Notes on a minibinder for a DUF1428 domain-containing protein

The target was a DUF1428 domain-containing protein from Verrucomicrobiota.

Target sequence: MKLPGTYLDGFLLPVPTPKLEEYRQLAQQAAAIWIEHGALHYMETAADDLSTEFCRSFTTAADTKEGETVVFAFAIFADRAARDAANAKIMTDERLKAACPVSNSIFDCKRMAFGGFKAIVNE

Starting binder: SLGIYKEVLAKWLQELEEAGEDEFEKIFSALMWALAQLYQASRDNPKIHRLADELFDVVDDAMRDDDDPEESIPEIMELARELIEEIEAES

Predicted starting complex, target first:
Amino acid sequence: MKLPGTYLDGFLLPVPTPKLEEYRQLAQQAAAIWIEHGALHYMETAADDLSTEFCRSFTTAADTKEGETVVFAFAIFADRAARDAANAKIMTDERLKAACPVSNSIFDCKRMAFGGFKAIVNE
Amino acid sequence: SLGIYKEVLAKWLQELEEAGEDEFEKIFSALMWALAQLYQASRDNPKIHRLADELFDVVDDAMRDDDDPEESIPEIMELARELIEEIEAES
Repeated sequence: MKLPGTYLDGFLLPVPTPKLEEYRQLAQQAAAIWIEHGALHYMETAADDLSTEFCRSFTTAADTKEGETVVFAFAIFADRAARDAANAKIMTDERLKAACPVSNSIFDCKRMAFGGFKAIVNE
Repeated sequence: SLGIYKEVLAKWLQELEEAGEDEFEKIFSALMWALAQLYQASRDNPKIHRLADELFDVVDDAMRDDDDPEESIPEIMELARELIEEIEAES
């Protein structure tokens, strides 16, 4: 079964472990905004099994400090055009004042990586 | 196109001018998100790309300043107007 769309915005960020529940509540509000404006799917995931011996870890990739966990999140869109149209609407949504992805009160927003990805395989 | 970012920036700047002190951090967050998107979208326009990055940092510094974030508002407005002018020049 394949994912519903062909374009994805991805987010990789460190979150202080004690603040993960507060982060989840913010992310839940953000998900409603993204879905309303055209995201086909929205998911936030927290680190569970990130150990590796051979590769750069997600812990390193997320610029993680002691006492932090890693969140890997994504929003899926039909295509690049749908993603750009949705983001334009999201950027002026008043609800962002309570649910903005760049919230320094919970995590350091400058350590968040984000960007767009095209599907190259979708099985 | 970058034209939509002029409208987005103008919206949040107007709200910032009208805001009470208890709203500054939330408006700053929304503005920073818009600037992060503009930064990504402007990779082919070095001047806009640089201004978006600079303004993002100024707003981020203001948001981290617990004592008096209001002191940064004139600089934020000045840089934002310069950024909007550059976006208009691209139109």

Every structure and every effect on binding described here was predicted by computer, not measured.

1. The mutations were Lys11 to His, Ser29 to Asn and Ala36 to Met. Lys11 had touched target Thr92 and formed a salt bridge with Glu94, while Ser29 lay against target Cys100 and Ala36 against target Phe114. By the model's reckoning, the variant was a stronger binder than the starting design, and it became the baseline. His11 hydrogen-bonded to target Glu94, Asn29 added target Val102, and Met36 moved to target Val102 and Met112. The longer side chains in helix 2 may have filled the interface more fully.

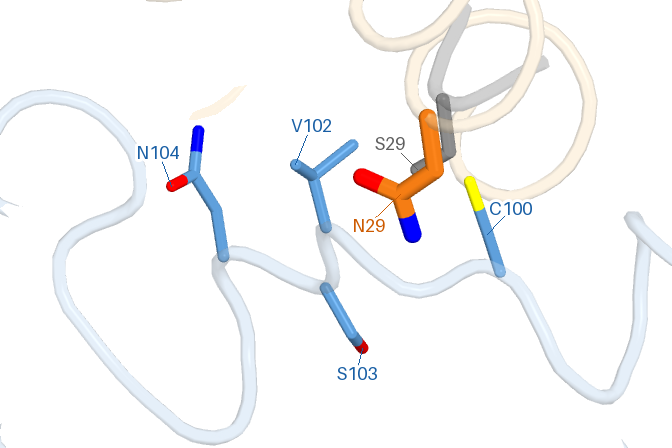
Ser29 to Asn beside target Cys100 and Val102, with the old side chain gray, the new one orange and target residues blue. Here and below, any dashes link polar atoms that lie close in one sampled model; the text counts only contacts that most of the models share.

2. Asn29 to Gly and Trp33 to Phe came with Met63 to Leu. Asn29 had touched target Cys100 and Val102, Trp33 target Phe11, Trp34 and Cys100 through Val102, and Met63 target Asn104. The predicted effect was to reduce binding. Gly29 and Leu63 only grazed the target, and Phe33 traded target Phe11, Pro101 and Val102 for Met91 and Leu96. Smaller side chains at 29 and 33 probably covered this surface less well.

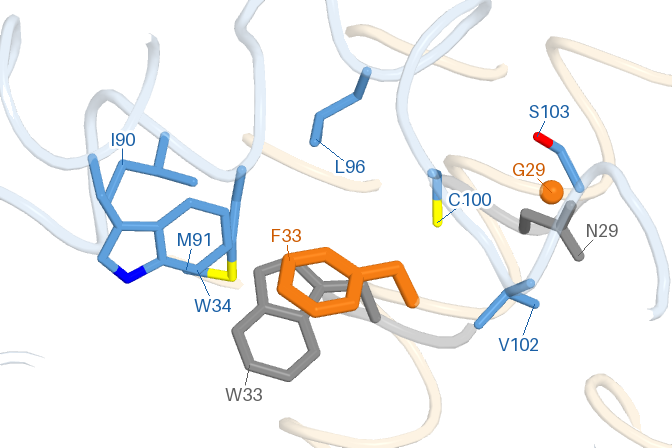
Trp33 to Phe and Asn29 to Gly near target Trp34, Leu96, Cys100 and Val102.

3. This variant combined Tyr5 to Glu, Glu15 to Asp and Ala34 to Ser. Tyr5 had rested on target Met91, which Ala34 only brushed, and Glu15 had paired with target Lys97 close to the like-charged Glu94. The variant showed much poorer predicted binding. Asp15 and Ser34 kept their predecessors' contacts, but Glu5 made no lasting one. Replacing an aromatic ring with a charge beside a nonpolar methionine was the likeliest cost.

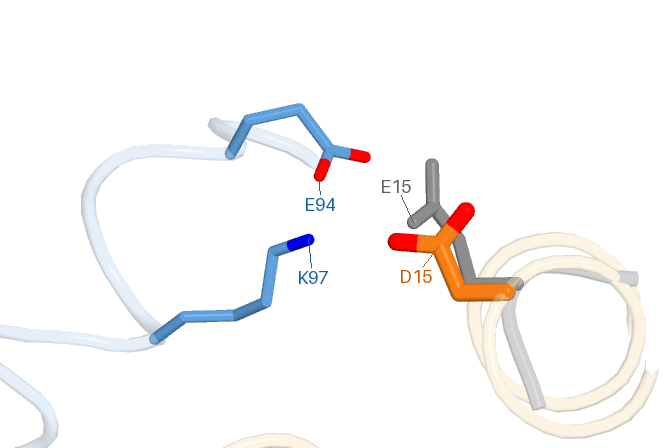
Glu15 to Asp with target Glu94 and Lys97.

4. Glu15 to Pro, Glu23 to Asp and Arg64 to Ala changed three salt-bridging residues: both glutamates had paired with target Lys97, and the arginine with target Asp108. The model judged the variant about as good a binder as the baseline, which was retained. None of the new residues held a steady contact, though binder His11 gained a hydrogen bond to the backbone of target Thr92. The bridges apparently contributed little, as is common where water competes for charges.

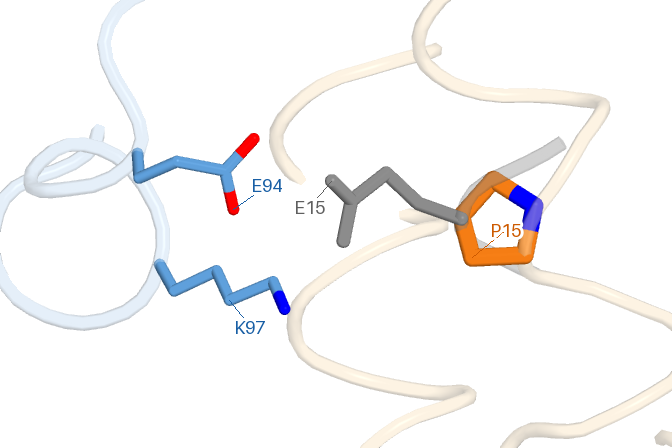
Glu15 to Pro with target Glu94 and Lys97.

5. Next came His11 to Glu, Met36 to Arg and Gln37 to Val. His11 had contacted target Thr92 and Glu94, Met36 target Val102 and Met112, and Gln37 target Met91. The effect was a sharp reduction in predicted binding. The model could not place the binder reliably, so new contacts were unknown. Arginine may have been unwelcome on a nonpolar patch, and Glu11 may have repelled target Glu94.

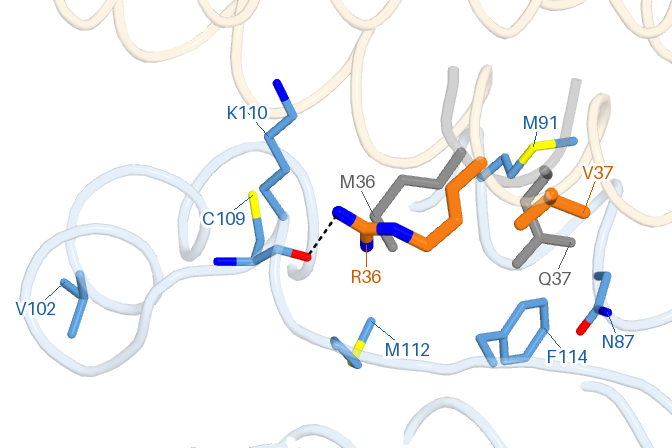
Met36 to Arg and Gln37 to Val near target Met91, Val102, Met112 and Phe114.

6. The mutations were Val8 to Tyr, Asn29 to Val, Trp33 to Gln and Gln37 to Leu. Val8 had touched target Met91 and Thr92, and Gln37 the same methionine. Asn29 and Trp33 shared target Cys100 and Val102, with the tryptophan extending to Phe11, Trp34 and Pro101. The variant showed far poorer modelled binding, and its placement was uncertain. Losing the broad indole ring was a plausible cause, as was crowding at position 8.

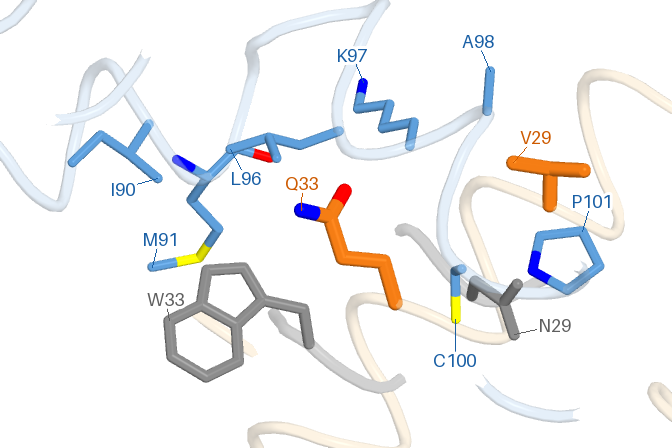
Trp33 to Gln and Asn29 to Val near target Met91, Leu96, Cys100 and Pro101.

7. Tyr5 to Asp was joined by Met36 to Gly and Asp60 to Glu. Tyr5 had lain against target Met91, Met36 against target Val102 and Met112, and Asp60 had hydrogen-bonded to target Asn104. By the model's estimate, this was a much weaker binder than the baseline. No dependable complex emerged. Two large, mostly nonpolar side chains had gone, and glycine may also have loosened helix 2.

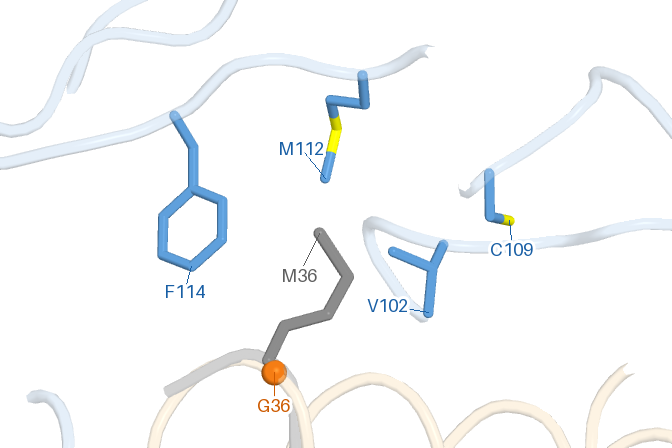
Met36 to Gly laid onto the baseline's pose, near target Val102, Cys109, Met112 and Phe114.

8. This variant carried Val8 to Leu, Gln37 to Lys and Arg64 to Glu. Val8 had touched target Met91 and Thr92, Gln37 had also met Met91, and Arg64 had paired with target Asp108. The predicted result was to cut binding heavily. With no trustworthy arrangement to inspect, the cause was open: Lys37 may have brought charge to a nonpolar site, and Glu64 may have repelled its former partner.

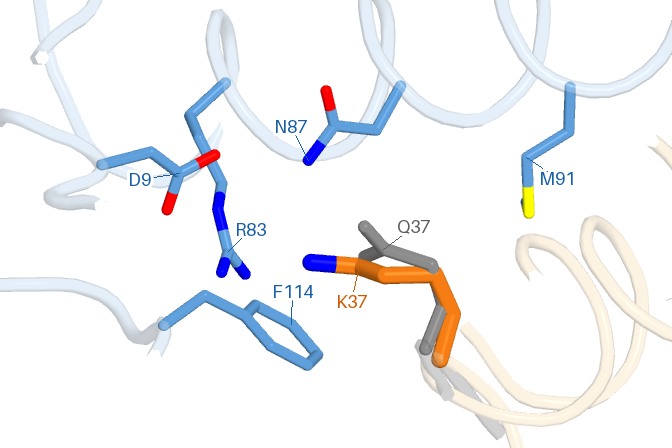
Gln37 to Lys laid onto the baseline's pose, near target Arg83, Asn87, Met91 and Phe114.

9. Trp12 to Tyr came with Gln37 to Val and Arg64 to Leu. Trp12 had hydrogen-bonded to the backbone of target Met91 and nestled against Met91, Thr92, Asp93 and Lys97. Gln37 had touched target Met91, and Arg64 target Asp108. The variant showed poorer predicted binding. Tyr12 kept the hydrogen bond but lost the packing, Val37 still met target Met91, and Leu64 had no steady partner. Since variant 4 tolerated losing Arg64, the smaller ring at 12 was the likelier problem.

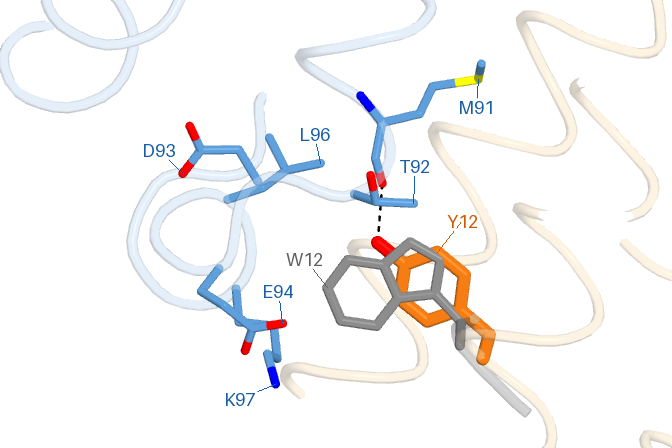
Trp12 to Tyr with target Met91, Thr92, Asp93 and Lys97.

10. The mutations were Tyr5 to Lys, Ala34 to Asp, Gln37 to His and Phe56 to Leu. The first three sites had bordered target Met91, Ala34 only lightly, and Phe56 had rested on target Lys110. The model rated the variant a far weaker binder than the baseline and found no convincing position for it. Surrounding the target's methionine with charged and polar groups probably made it costly to bury.

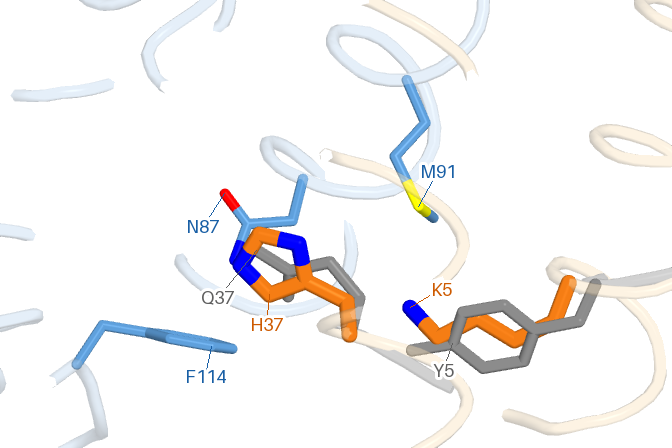
Gln37 to His and Tyr5 to Lys laid onto the baseline's pose, with target Asn87, Met91 and Phe114.

11. Here Glu23 to Leu accompanied Gln37 to Tyr and Gln40 to His. Glu23 had paired with target Lys97, Gln37 had touched target Met91, and Gln40 had lain on target Phe114 and hydrogen-bonded to its backbone. The modelled effect was to reduce binding. The binder shifted, and Tyr37 reached target Trp34, Met91 and Phe114. However, Leu23 lost the salt bridge, His40 the hydrogen bond, and binder Asn29 its contact with target Cys100 and Val102. These losses may have outweighed the ring's gains.

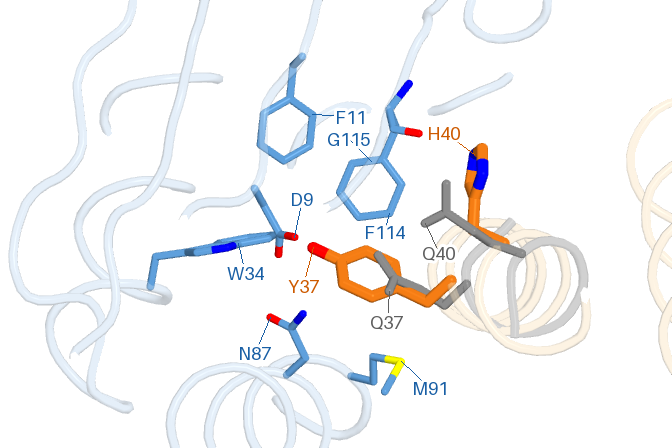
Gln37 to Tyr and Gln40 to His near target Phe11, Trp34, Met91 and Phe114.

12. This variant combined Ile4 to Val, Trp12 to Lys and Met63 to Pro. Ile4 had touched target Ala88, Trp12 target Met91 through Asp93 and Lys97, and Met63 target Asn104. It showed much poorer computed binding, without a reliable docking position. Lysine could hardly reproduce tryptophan's flat surface, and proline may have distorted helix 3.

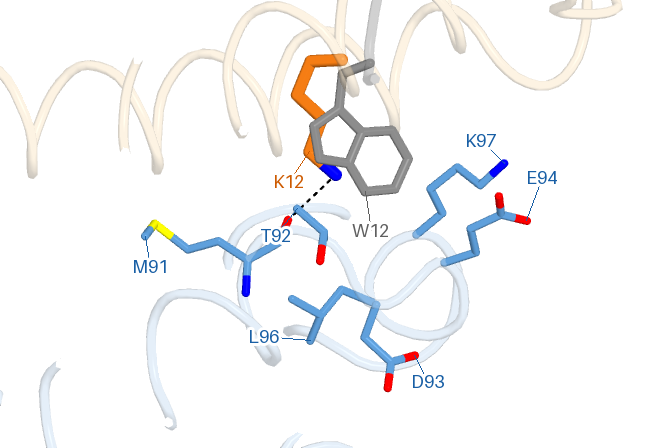
Trp12 to Lys near target Met91, Thr92, Asp93 and Lys97.

13. The mutations were Gln37 to Asn, Gln40 to Phe and Asp57 to Ser. Gln37 had touched target Met91, Gln40 had bonded to the backbone of target Phe114, and Asp57 had paired with target Lys110. By the model's reckoning, the variant was a much weaker binder than the baseline. Its placement was unresolved. Phenylalanine's side chain cannot make the hydrogen bond, nor serine's the salt bridge, and either loss may have mattered.

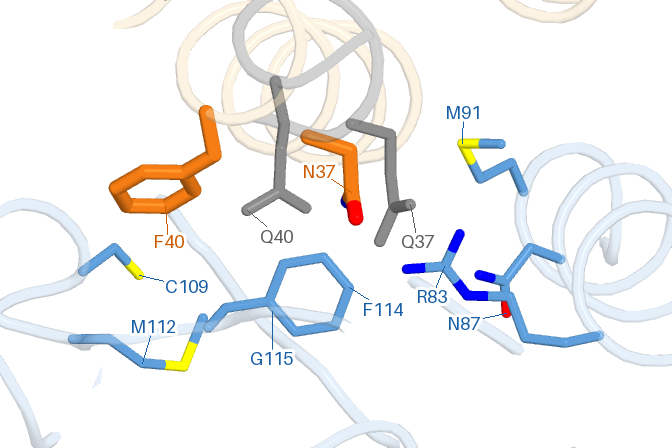
Gln40 to Phe and Gln37 to Asn near target Met91, Met112 and Phe114.

14. Trp12 to Tyr returned, with Met32 to Ile, Ala34 to Ile and Gln37 to Arg. Trp12 had gripped target Met91 through Asp93 and Lys97, Met32 had grazed target Val102 and Asn104, and Ala34 and Gln37 had bordered target Met91. The effect was a large drop in predicted binding. Tyr12 kept only the backbone bond and target Lys97, while Ile32 met target Cys109 and Ile34 target Met91. Arg37 touched target Phe114 but approached Arg83, so repulsion probably compounded the lost tryptophan packing.

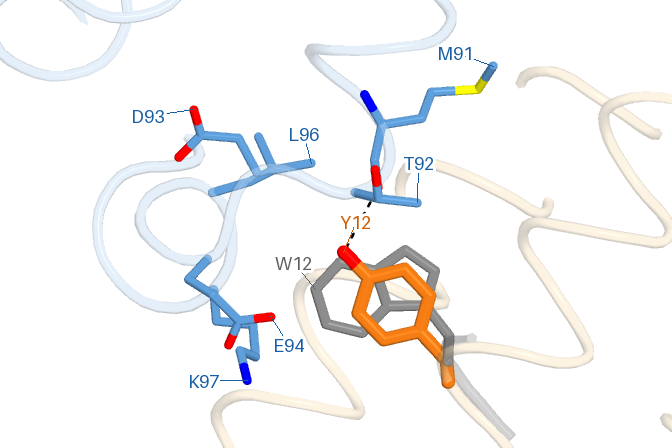
Trp12 to Tyr beside target Met91, Asp93 and Lys97.

15. This variant carried His11 to Tyr, Glu23 to Tyr and Ala30 to Ile. His11 had contacted target Thr92 and Glu94, Glu23 target Lys97, and Ala30 had just brushed target Leu96 and Cys100. It showed poorer predicted binding. The tyrosines touched target Thr92 and Lys97 without the former polar links, and Ile30 pressed against target Leu96, Lys97 and Ser103. Binder Tyr5 lost target Met91, and Val8 and Trp12 lost target Thr92, suggesting that the added bulk pried helix 1 away.

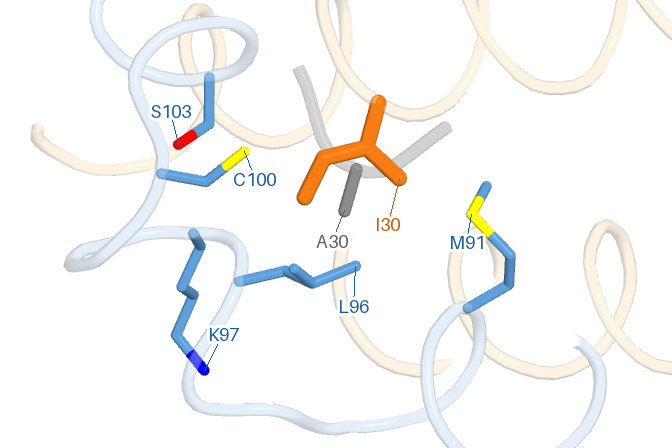
Ala30 to Ile near target Leu96, Lys97, Cys100 and Ser103.

16. The mutations were Gly3 to Leu, Lys26 to Gly and Gln37 to Phe. Gly3 had no steady partner, Lys26 had lain against target Lys97, and Gln37 against target Met91. The model judged the variant a stronger binder than the baseline, which it replaced. The binder shifted, and Phe37 settled among target Phe11, Trp34, Met91, Met112 and Phe114. Leu3 stayed clear of the target, Gly26 only grazed target Lys97, and binder Asn29 bonded to that lysine's backbone. Filling the nonpolar pocket probably drove the gain. Tyrosine in variant 11 may have been hampered by its hydroxyl or its companion mutations.

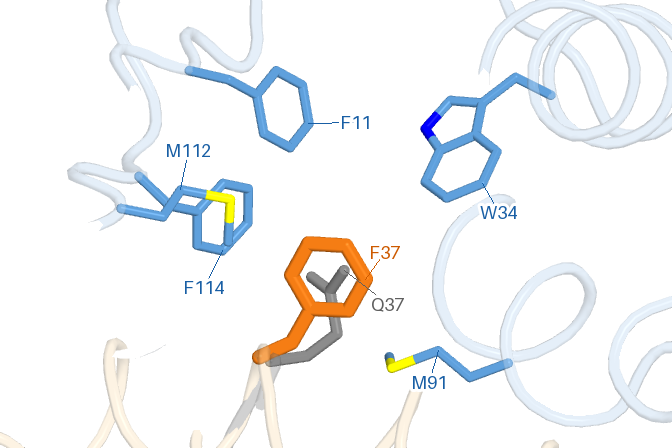
Gln37 to Phe, with the old binder laid onto the new pose, among target Phe11, Trp34, Met91, Met112 and Phe114.

17. Val8 to Ala and Ala34 to Val came with Phe56 to Met and Met63 to Leu. Val8 had touched target Met91 and Thr92, Ala34 had grazed that methionine, Phe56 had rested on target Cys109 and Lys110, and Met63 on target Cys100. The predicted effect was to improve binding, and all four were kept. Ala8 and Val34 both met target Met91, Met56 retained target Lys110, and Leu63 target Cys100. Shifting bulk from position 8 to 34 may have seated the target's methionine better, though the contacts did not clearly explain the gain.

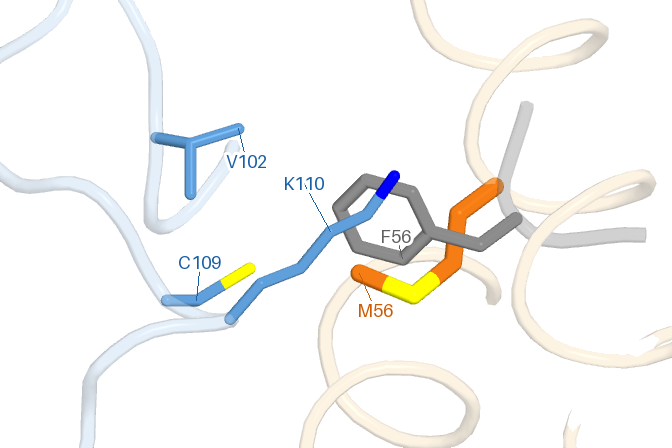
Phe56 to Met near target Cys109 and Lys110.

The best design was variant 17, which also carried the mutations of variants 1 and 16. It was predicted to bind far better than the starting design, with a confidently modelled interface.

Final binder: SLLIYKEALAHWLQELEEAGEDEFEGIFNALMWVLMFLYQASRDNPKIHRLADELMDVVDDALRDDDDPEESIPEIMELARELIEEIEAES

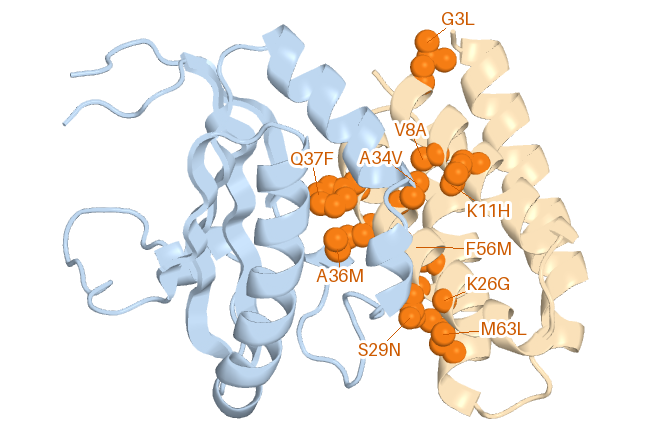
The whole final complex, with the target pale blue, the binder pale orange and side chains that differ from the start as orange spheres.

No variant isolated a single mutation, so the preferences of each position are inferences. The predictions favored a nonpolar enclosure for target Met91, built from binder Tyr5, a small residue at 8, Trp12, Val34 and Phe37. Trp12 supplied both broad packing and a backbone hydrogen bond, while Phe37 extended into the target's aromatic pocket of Phe11, Trp34 and Phe114. Alongside, they favored large hydrophobic side chains at binder positions 33 and 36, with tryptophan against target Leu26, Leu96 and Pro101, and methionine against target Pro101, Phe107, Cys109 and Met112. Binder positions 29 and 40 suited amide side chains able to bond to the target's backbone.

The salt bridges from binder positions 15, 23 and 64 appeared dispensable, whereas those from Asp53 and Asp57 to target Lys110 were present in the final model. The predictions argued against charges at binder positions 5, 34, 36 and 37, against replacing either interface tryptophan, and against extra bulk at 8 or 30.